# Reading a minibinder's interface with a single-stranded DNA-binding protein

The surface this binder covers has a helical patch bearing aromatic side chains, a neighbouring stretch of strands, and a loop leading toward the C-terminus. It belongs to a single-stranded DNA-binding protein from Trichomonascaceae, and the binder is a helical miniprotein of 93 residues.

Target: MLKTFARSFSSTSKRADLAKFTAIGRIGSDIEISTSKNNVQYVRYPLAVQTTKSETSWFNITVFDERAIDFMSQYLNRGSTVYVEADASMSNYTSTAGENRHSLQLVQSTISPIIYRNKREDVEGEANAEA

Starting binder: SEDEEEIAEVARQQAAILQFVKYKLKKIENGEDDDDDEEFAATLNLPGGDELEFLVPWIKFLYDNKGSPEAAIELVNRIFAAILQKVILDLNQ

Predicted starting complex, target first:
Amino acid sequence: MLKTFARSFSSTSKRADLAKFTAIGRIGSDIEISTSKNNVQYVRYPLAVQTTKSETSWFNITVFDERAIDFMSQYLNRGSTVYVEADASMSNYTSTAGENRHSLQLVQSTISPIIYRNKREDVEGEANAEA
Amino acid sequence: SEDEEEIAEVARQQAAILQFVKYKLKKIENGEDDDDDEEFAATLNLPGGDELEFLVPWIKFLYDNKGSPEAAIELVNRIFAAILQKVILDLNQ
């Protein structure tokens, strides 16, 4: 049964750790494509998430997937309400002042506009105009 | 109540869109054209025109991103659940 035990450990060698970010929010800037030193195109945008009636949290989202960049550039704008999934990690760096800093890194894995109609007012407004 | 009616309308729209997503993912997998899209959307009471122009590229994007209809459908279900939760939270403000 040593093989069964070893296979059990191999079965559990699958990556178990997961850090995900999920939010519905608004895109806070124009979609601008940037290029890294390695000629990698990316988009970095702020996502505004209203967490309470009076509080808004801002998250910086980085996008490397060319298909997502193309879709965002064609169909999304500043102010678009979106659903976002991102892989979350902490990055360590030294500031220009020499201080050690930690920042939340969010690499987008999924984006979708909000799909349902804003309100039935569009349909009701048309019906009212015809009445 | 008005809150219950709004939640039900969102759920109805999501159900209709999901049916269109399943229809479209099958056509994309089979390499079929878009000719029947507007007619099928009408059978689901989905608005045509501008919303369909957006919906089709969105579904194609989901398919390309996930690589299979099944994975794309699972993603749509996650998105729709989150949207519905947000609608409920907004009504409870």

All structures and binding outcomes here come from computation, not from measurement. Each candidate makes replacements in the working design, the best binder so far, and is compared with it.

## Helices 3 and 4 and the binder's ends

Problem: Binder D64 hydrogen-bonds through its backbone to target R67, and L75 rests on target T110. What follows from D to A at position 64 and L to V at position 75?

Solution: Predicted binding is improved, and this becomes the working design. A64 keeps the backbone bond and packs against R67, while V75 only grazes T110. Binder K66 gains hydrogen bonds to target S109 and T110, and D3 pairs with target R120. Alanine may suit arginine's nonpolar stem, but neither replacement is tested alone.

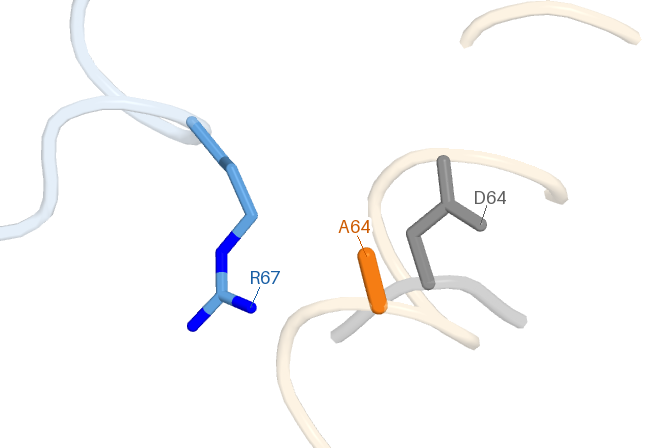
D to A at position 64 beside target R67, with the old side chain gray, the new one orange and target residues blue. Dashes in these pictures mark polar contacts in a single prediction; the text follows the consensus of the predictions, so the two can differ.

Problem: Binder K86 lies against target I24, and Q93 brushes target K53. How does K to E at position 86 fare with Q to E at position 93?

Solution: The candidate ranks worse and is set aside. E86 keeps I24 and forms a salt bridge with target R117, but E93 has no steady partner. Binder D3 loses target R120 and V87 loses target Y116, which may outweigh the new charge pair.

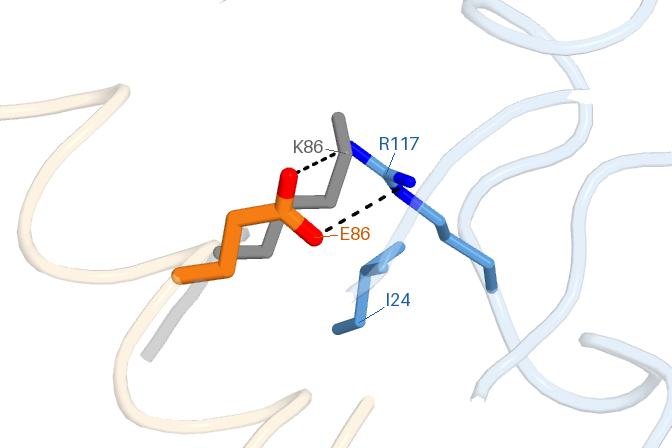
K to E at position 86, with target I24 and R117.

Problem: Binder E2 and L55 lightly touch target R120 and I115, respectively. What comes of E to D at position 2 and L to M at position 55?

Solution: Predicted affinity is lower, so neither is kept. D2 loses contact, M55 packs on I115, and the binder shifts. Binder E51 and E53 gain backbone bonds to the target loop, while I83 leaves target I114 and Y116. The shifted arrangement may fit less well.

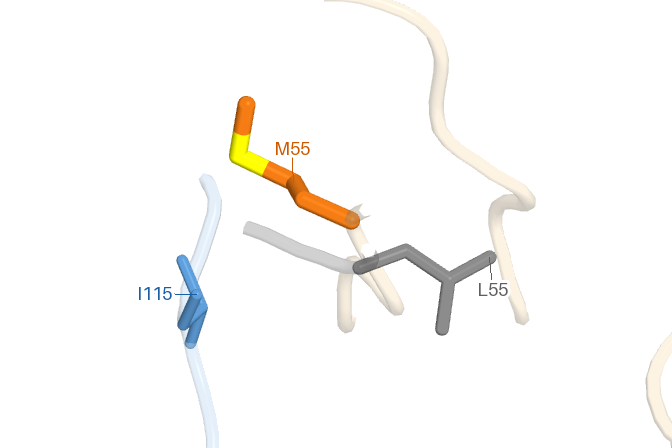
L to M at position 55 near target I115, with the old binder laid onto the new pose.

## The helical patch, the strands and the binder's first helix

Problem: Binder P57, in helix 3, sits against target Y75. What does P to A at position 57 do?

Solution: Predicted binding is improved, and A57 joins the working design. It still meets Y75, and binder F54 now reaches target F71, although D3 loses target R120. Alanine restores a backbone hydrogen-bond donor and favors helices, so it probably seats helix 3 better against the aromatic rings.

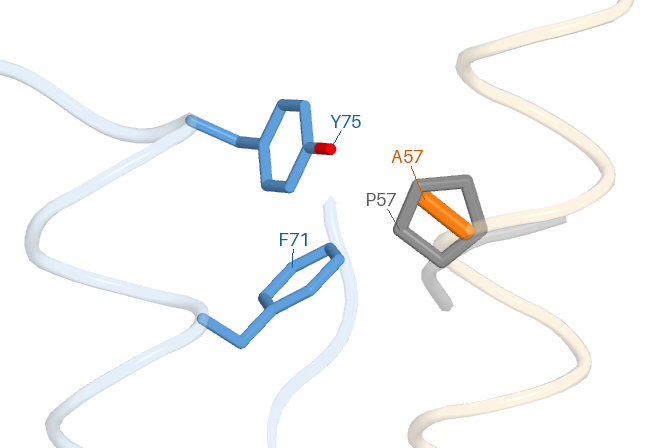
P to A at position 57, with target F71 and Y75.

Problem: Binder L55 grazes target I115, and R78 forms a salt bridge with target E85. What about L to M at position 55 with R to P at position 78?

Solution: This candidate ranks far worse and is dropped. M55 still only grazes I115, while P78 gives up the bridge and just brushes target Y83. Binder K66 loses its hydrogen bonds, and F54 leaves target F71. Proline, which can also distort helix 4, is the likelier cause, though M55 may contribute.

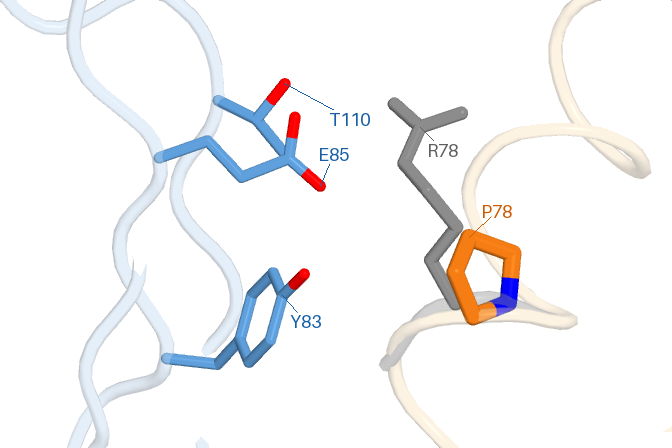
R to P at position 78, with target Y83, E85 and T110.

Problem: Binder A11 has no steady target contact. Does A to K at position 11 matter?

Solution: Predicted binding is essentially unchanged, and A11 stays. Binder Q13 picks up target Y116, but the lysine finds no partner, which probably explains its indifference.

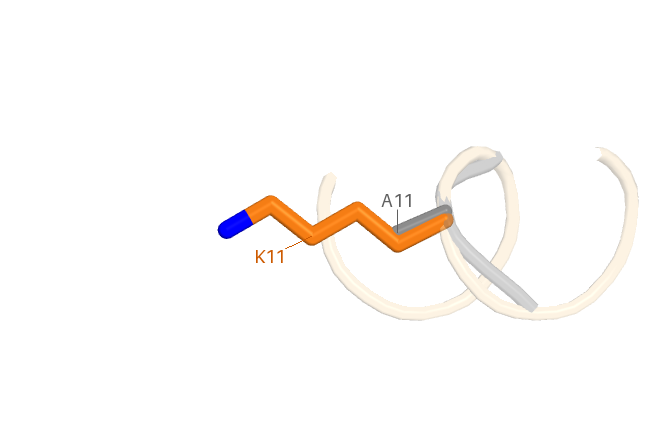
A to K at position 11, with the old binder laid onto the new pose and no target residue close enough to draw.

Problem: Binder F61 packs among target R67, A68, F71 and I111, and N65 hydrogen-bonds to target D65. What results from F to Y at position 61 and N to T at position 65?

Solution: The ranking hardly moves, and neither is adopted. Y61 keeps the ring's contacts and bonds to the I111 backbone, while T65 trades its hydrogen bond for packing on R67. Gain and loss may cancel, or both may be minor.

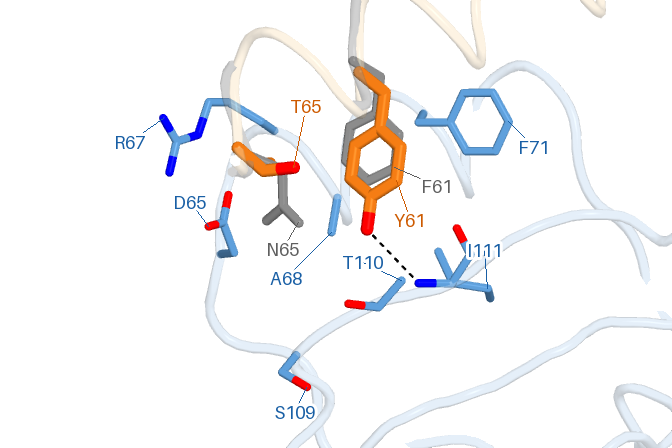
F to Y at position 61 and N to T at position 65, with target D65, R67, A68, F71 and S109 to I111.

Problem: Binder F54 touches target F71, Y75, P113 and I115, while I79 lies on target Y83 and S112. How do F to L at position 54 and I to T at position 79 perform?

Solution: Predicted affinity is higher, and both enter the working design. Each keeps its partners, and T79 adds a hydrogen bond to S112. Binder L46 and P47 engage target Y116 and E53 meets Y75, while I17 and W58 leave I115 and W58 loses its bond to S112. The smaller side chains may let the surfaces settle together, but their effects cannot be separated.

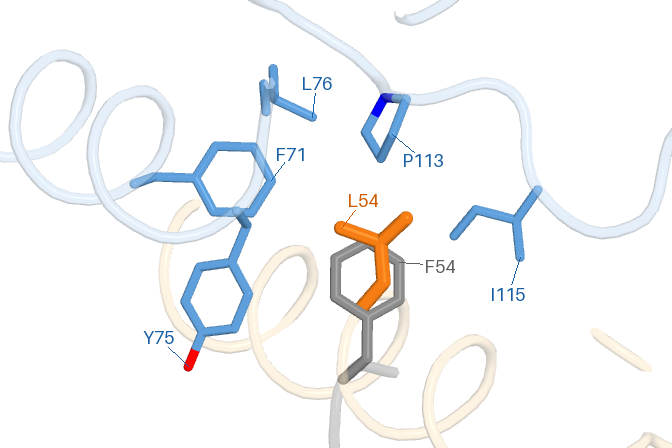
F to L at position 54, with target F71, Y75, L76, P113 and I115.

## The target loop and the adjoining hydrophobic surface

Problem: Binder Q13 packs on target Y116 and hydrogen-bonds to its backbone. What happens with Q to I at position 13?

Solution: Predicted binding stays about level, and Q13 remains. Isoleucine cannot make that side-chain bond and scarcely reaches Y116, suggesting that the contact is dispensable.

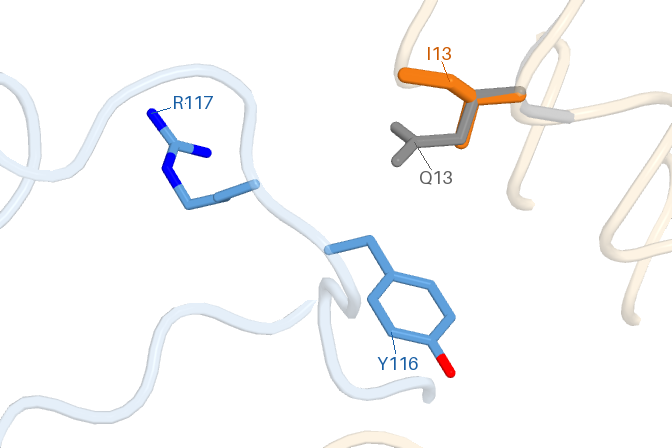
Q to I at position 13, with target Y116 and R117.

Problem: Binder W58 covers target F71, S112 and P113 and bonds to the backbone of target I111. What is the effect of W to L at position 58?

Solution: The two rank about equally, so W58 stays. Leucine keeps F71 and P113 but loses the hydrogen bond. Binder T79 also loses its bond to S112, while K66 gains one to target T110. Nonpolar cover here may matter more than the indole itself.

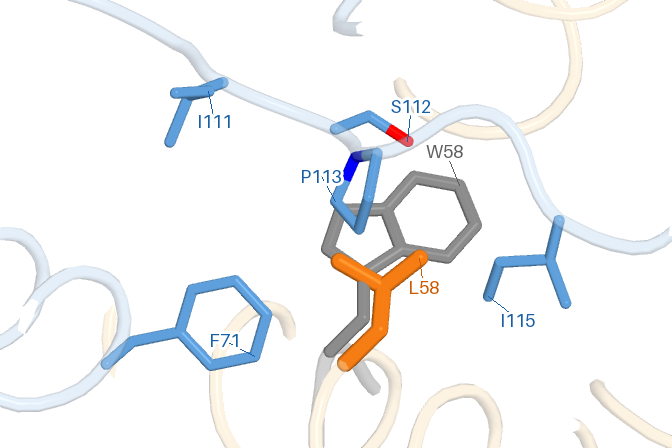
W to L at position 58, with target F71, I111, S112, P113 and I115.

Problem: Binder V10 just brushes target R117. What does V to D at position 10 bring?

Solution: Predicted affinity is much the same, and V10 is retained. Aspartate forms no steady contact, so a nearby arginine does not guarantee a salt bridge.

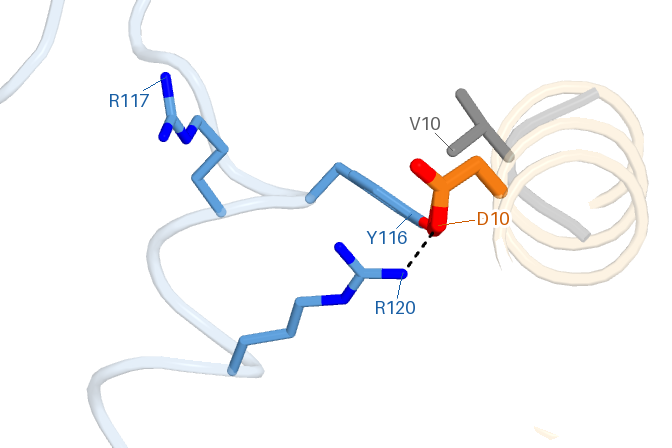
V to D at position 10, with target Y116, R117 and R120.

Problem: Binder Q13 packs on and bonds to target Y116, while D90 has no steady partner. What follows from Q to M at position 13 and D to N at position 90?

Solution: Predicted binding is effectively unchanged, and neither is kept. M13 packs on Y116 without the bond, and N90 stays free. Binder K86 pairs with target E121 and E6 meets target R120, while A64 leaves target R67. These exchanges appear to count for little overall.

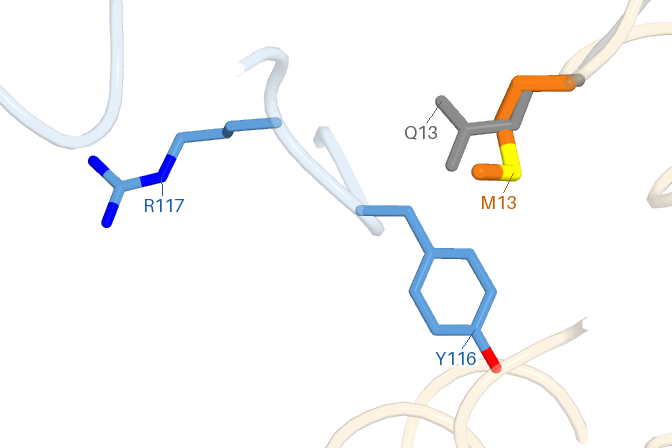
Q to M at position 13, with target Y116 and R117.

Problem: Binder L54 contacts target F71, Y75, P113 and I115, and A57 touches the same F71 and Y75. How do L to K at position 54 and A to L at position 57 fare?

Solution: Predicted binding is reduced, and the working design stands. K54 only skims Y75, and L57 keeps Y75 but loses F71. Binder I17, L46 and P47 also leave target Y116. A charge probably suits this hydrophobic patch poorly, though leucine's bulk at 57 could share the blame.

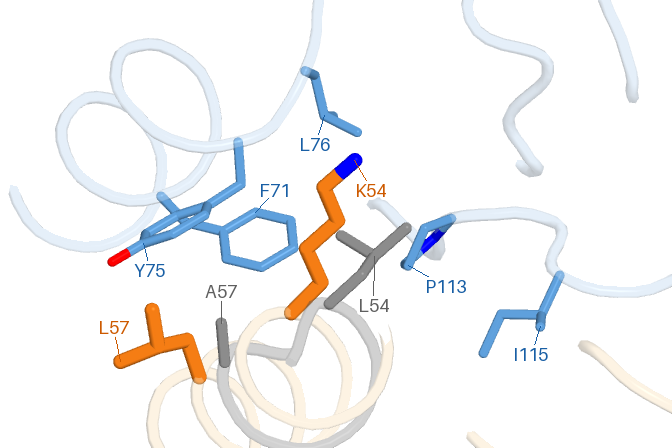
L to K at position 54 and A to L at position 57, with target F71, Y75, L76, P113 and I115.

Problem: Binder L52 grazes target Y116, and L55 rests on target I115. What comes of L to F at both positions 52 and 55?

Solution: The candidate ranks about the same, and the leucines stay. F52 still only grazes Y116, while F55 reaches both I115 and Y116, and binder E51 bonds to the Y116 backbone. The added contacts do not explain the flat result.

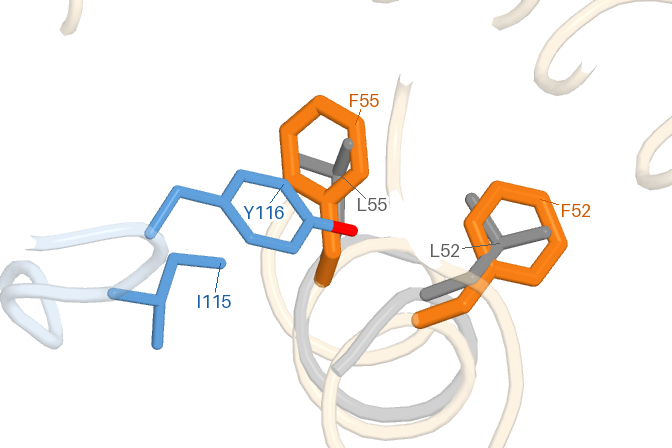
L to F at positions 55 and 52, with target I115 and Y116.

## Contacts along the target's strands and loop

Problem: Binder T79 packs on target Y83 and S112 and hydrogen-bonds to S112. What does T to S at position 79 change?

Solution: Predicted affinity holds steady, and T79 stays. Serine keeps the bond and the Y83 contact, so threonine's methyl group seems to add little.

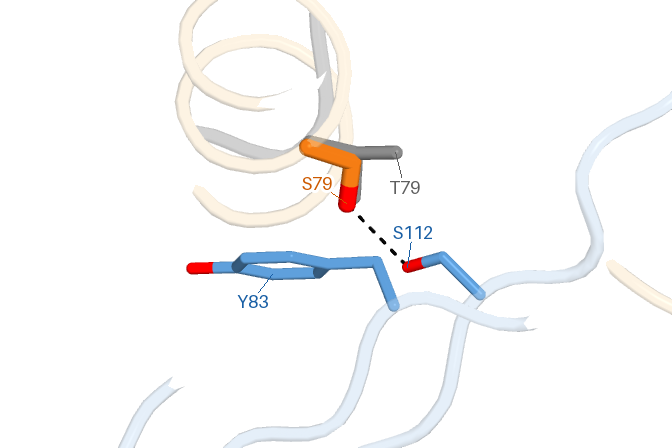
T to S at position 79, with target Y83 and S112.

Problem: Binder Q13 lies against target Y116 and bonds to its backbone. How does Q to N at position 13 compare?

Solution: Predicted binding is about unchanged, and Q13 is kept. The shorter amide has no steady contact. Together with isoleucine and methionine, this suggests that position 13 contributes little.

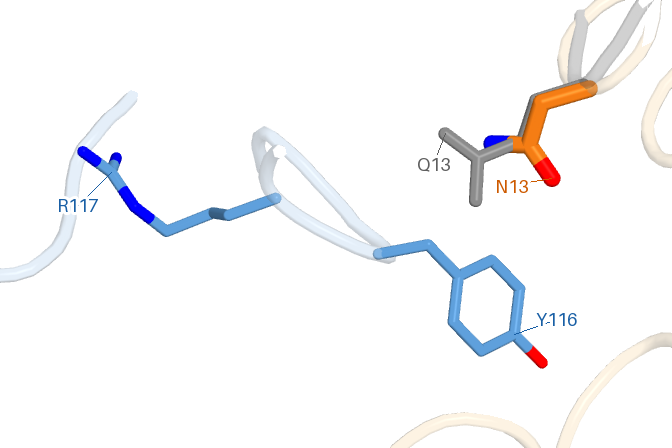
Q to N at position 13, with target Y116 and R117.

Problem: Binder I17 leans on target Y116. What results from I to M at position 17?

Solution: The ranking is similar, so I17 remains. Methionine packs on target I115 instead, and binder E53 leaves target Y75. One nonpolar contact apparently substitutes for another.

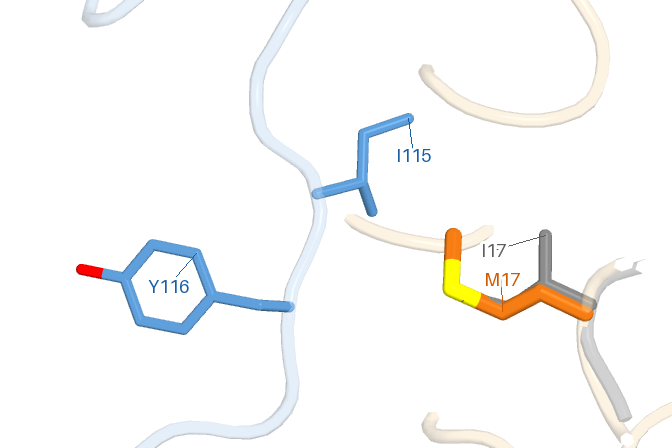
I to M at position 17, with target I115 and Y116.

Problem: Binder K66 hydrogen-bonds to the backbone of target S109. What happens with K to R at position 66?

Solution: Predicted affinity shows no clear change, and K66 stays. Arginine only brushes S109, so that bond appears optional.

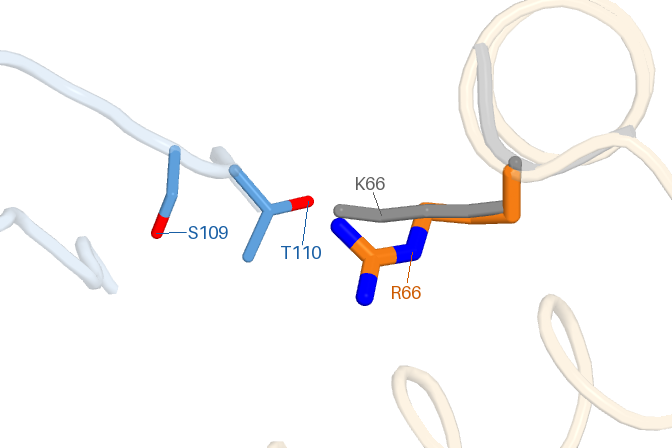
K to R at position 66, with target S109 and T110.

## The whole interface

The best design ranks far better than the start, and its interface is predicted with confidence. It carries the replacements L54, A57, A64, V75 and T79.

Final binder: SEDEEEIAEVARQQAAILQFVKYKLKKIENGEDDDDDEEFAATLNLPGGDELELLVAWIKFLYANKGSPEAAIEVVNRTFAAILQKVILDLNQ

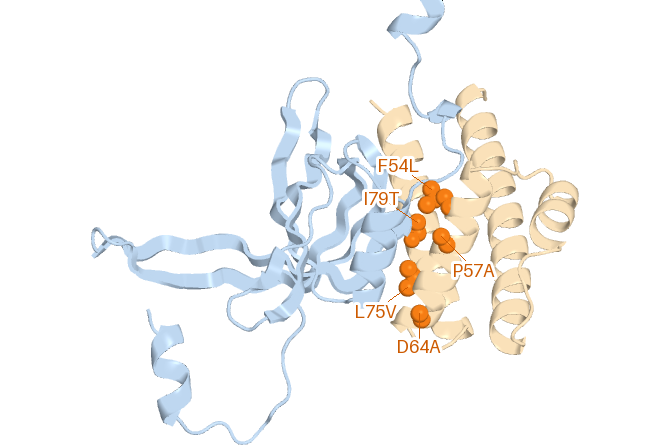
The final complex, with the target pale blue, the binder pale orange and side chains that differ from the start as orange spheres.

The predictions favor nonpolar cover from binder helix 3 over target F71, Y75, P113 and I115. That means leucine at 54, alanine rather than proline at 57, tryptophan or leucine at 58, and an aromatic ring at 61, which also reaches target R67, A68 and I111.

Along the strands, they favor keeping binder R78 opposite target E85, with threonine or serine at 79 by target Y83 and S112. Binder A64 and V75 are favored as a pair. Positions 10, 11 and 13 tolerate the changes tried, and extra hydrogen bonds or salt bridges do not reliably raise predicted affinity.

The clearest things to avoid are proline at 78 and lysine at 54, although each is tested alongside another replacement. Methionine at 55, and glutamates at 86 and 93 together, also appear only in candidates with reduced predicted binding.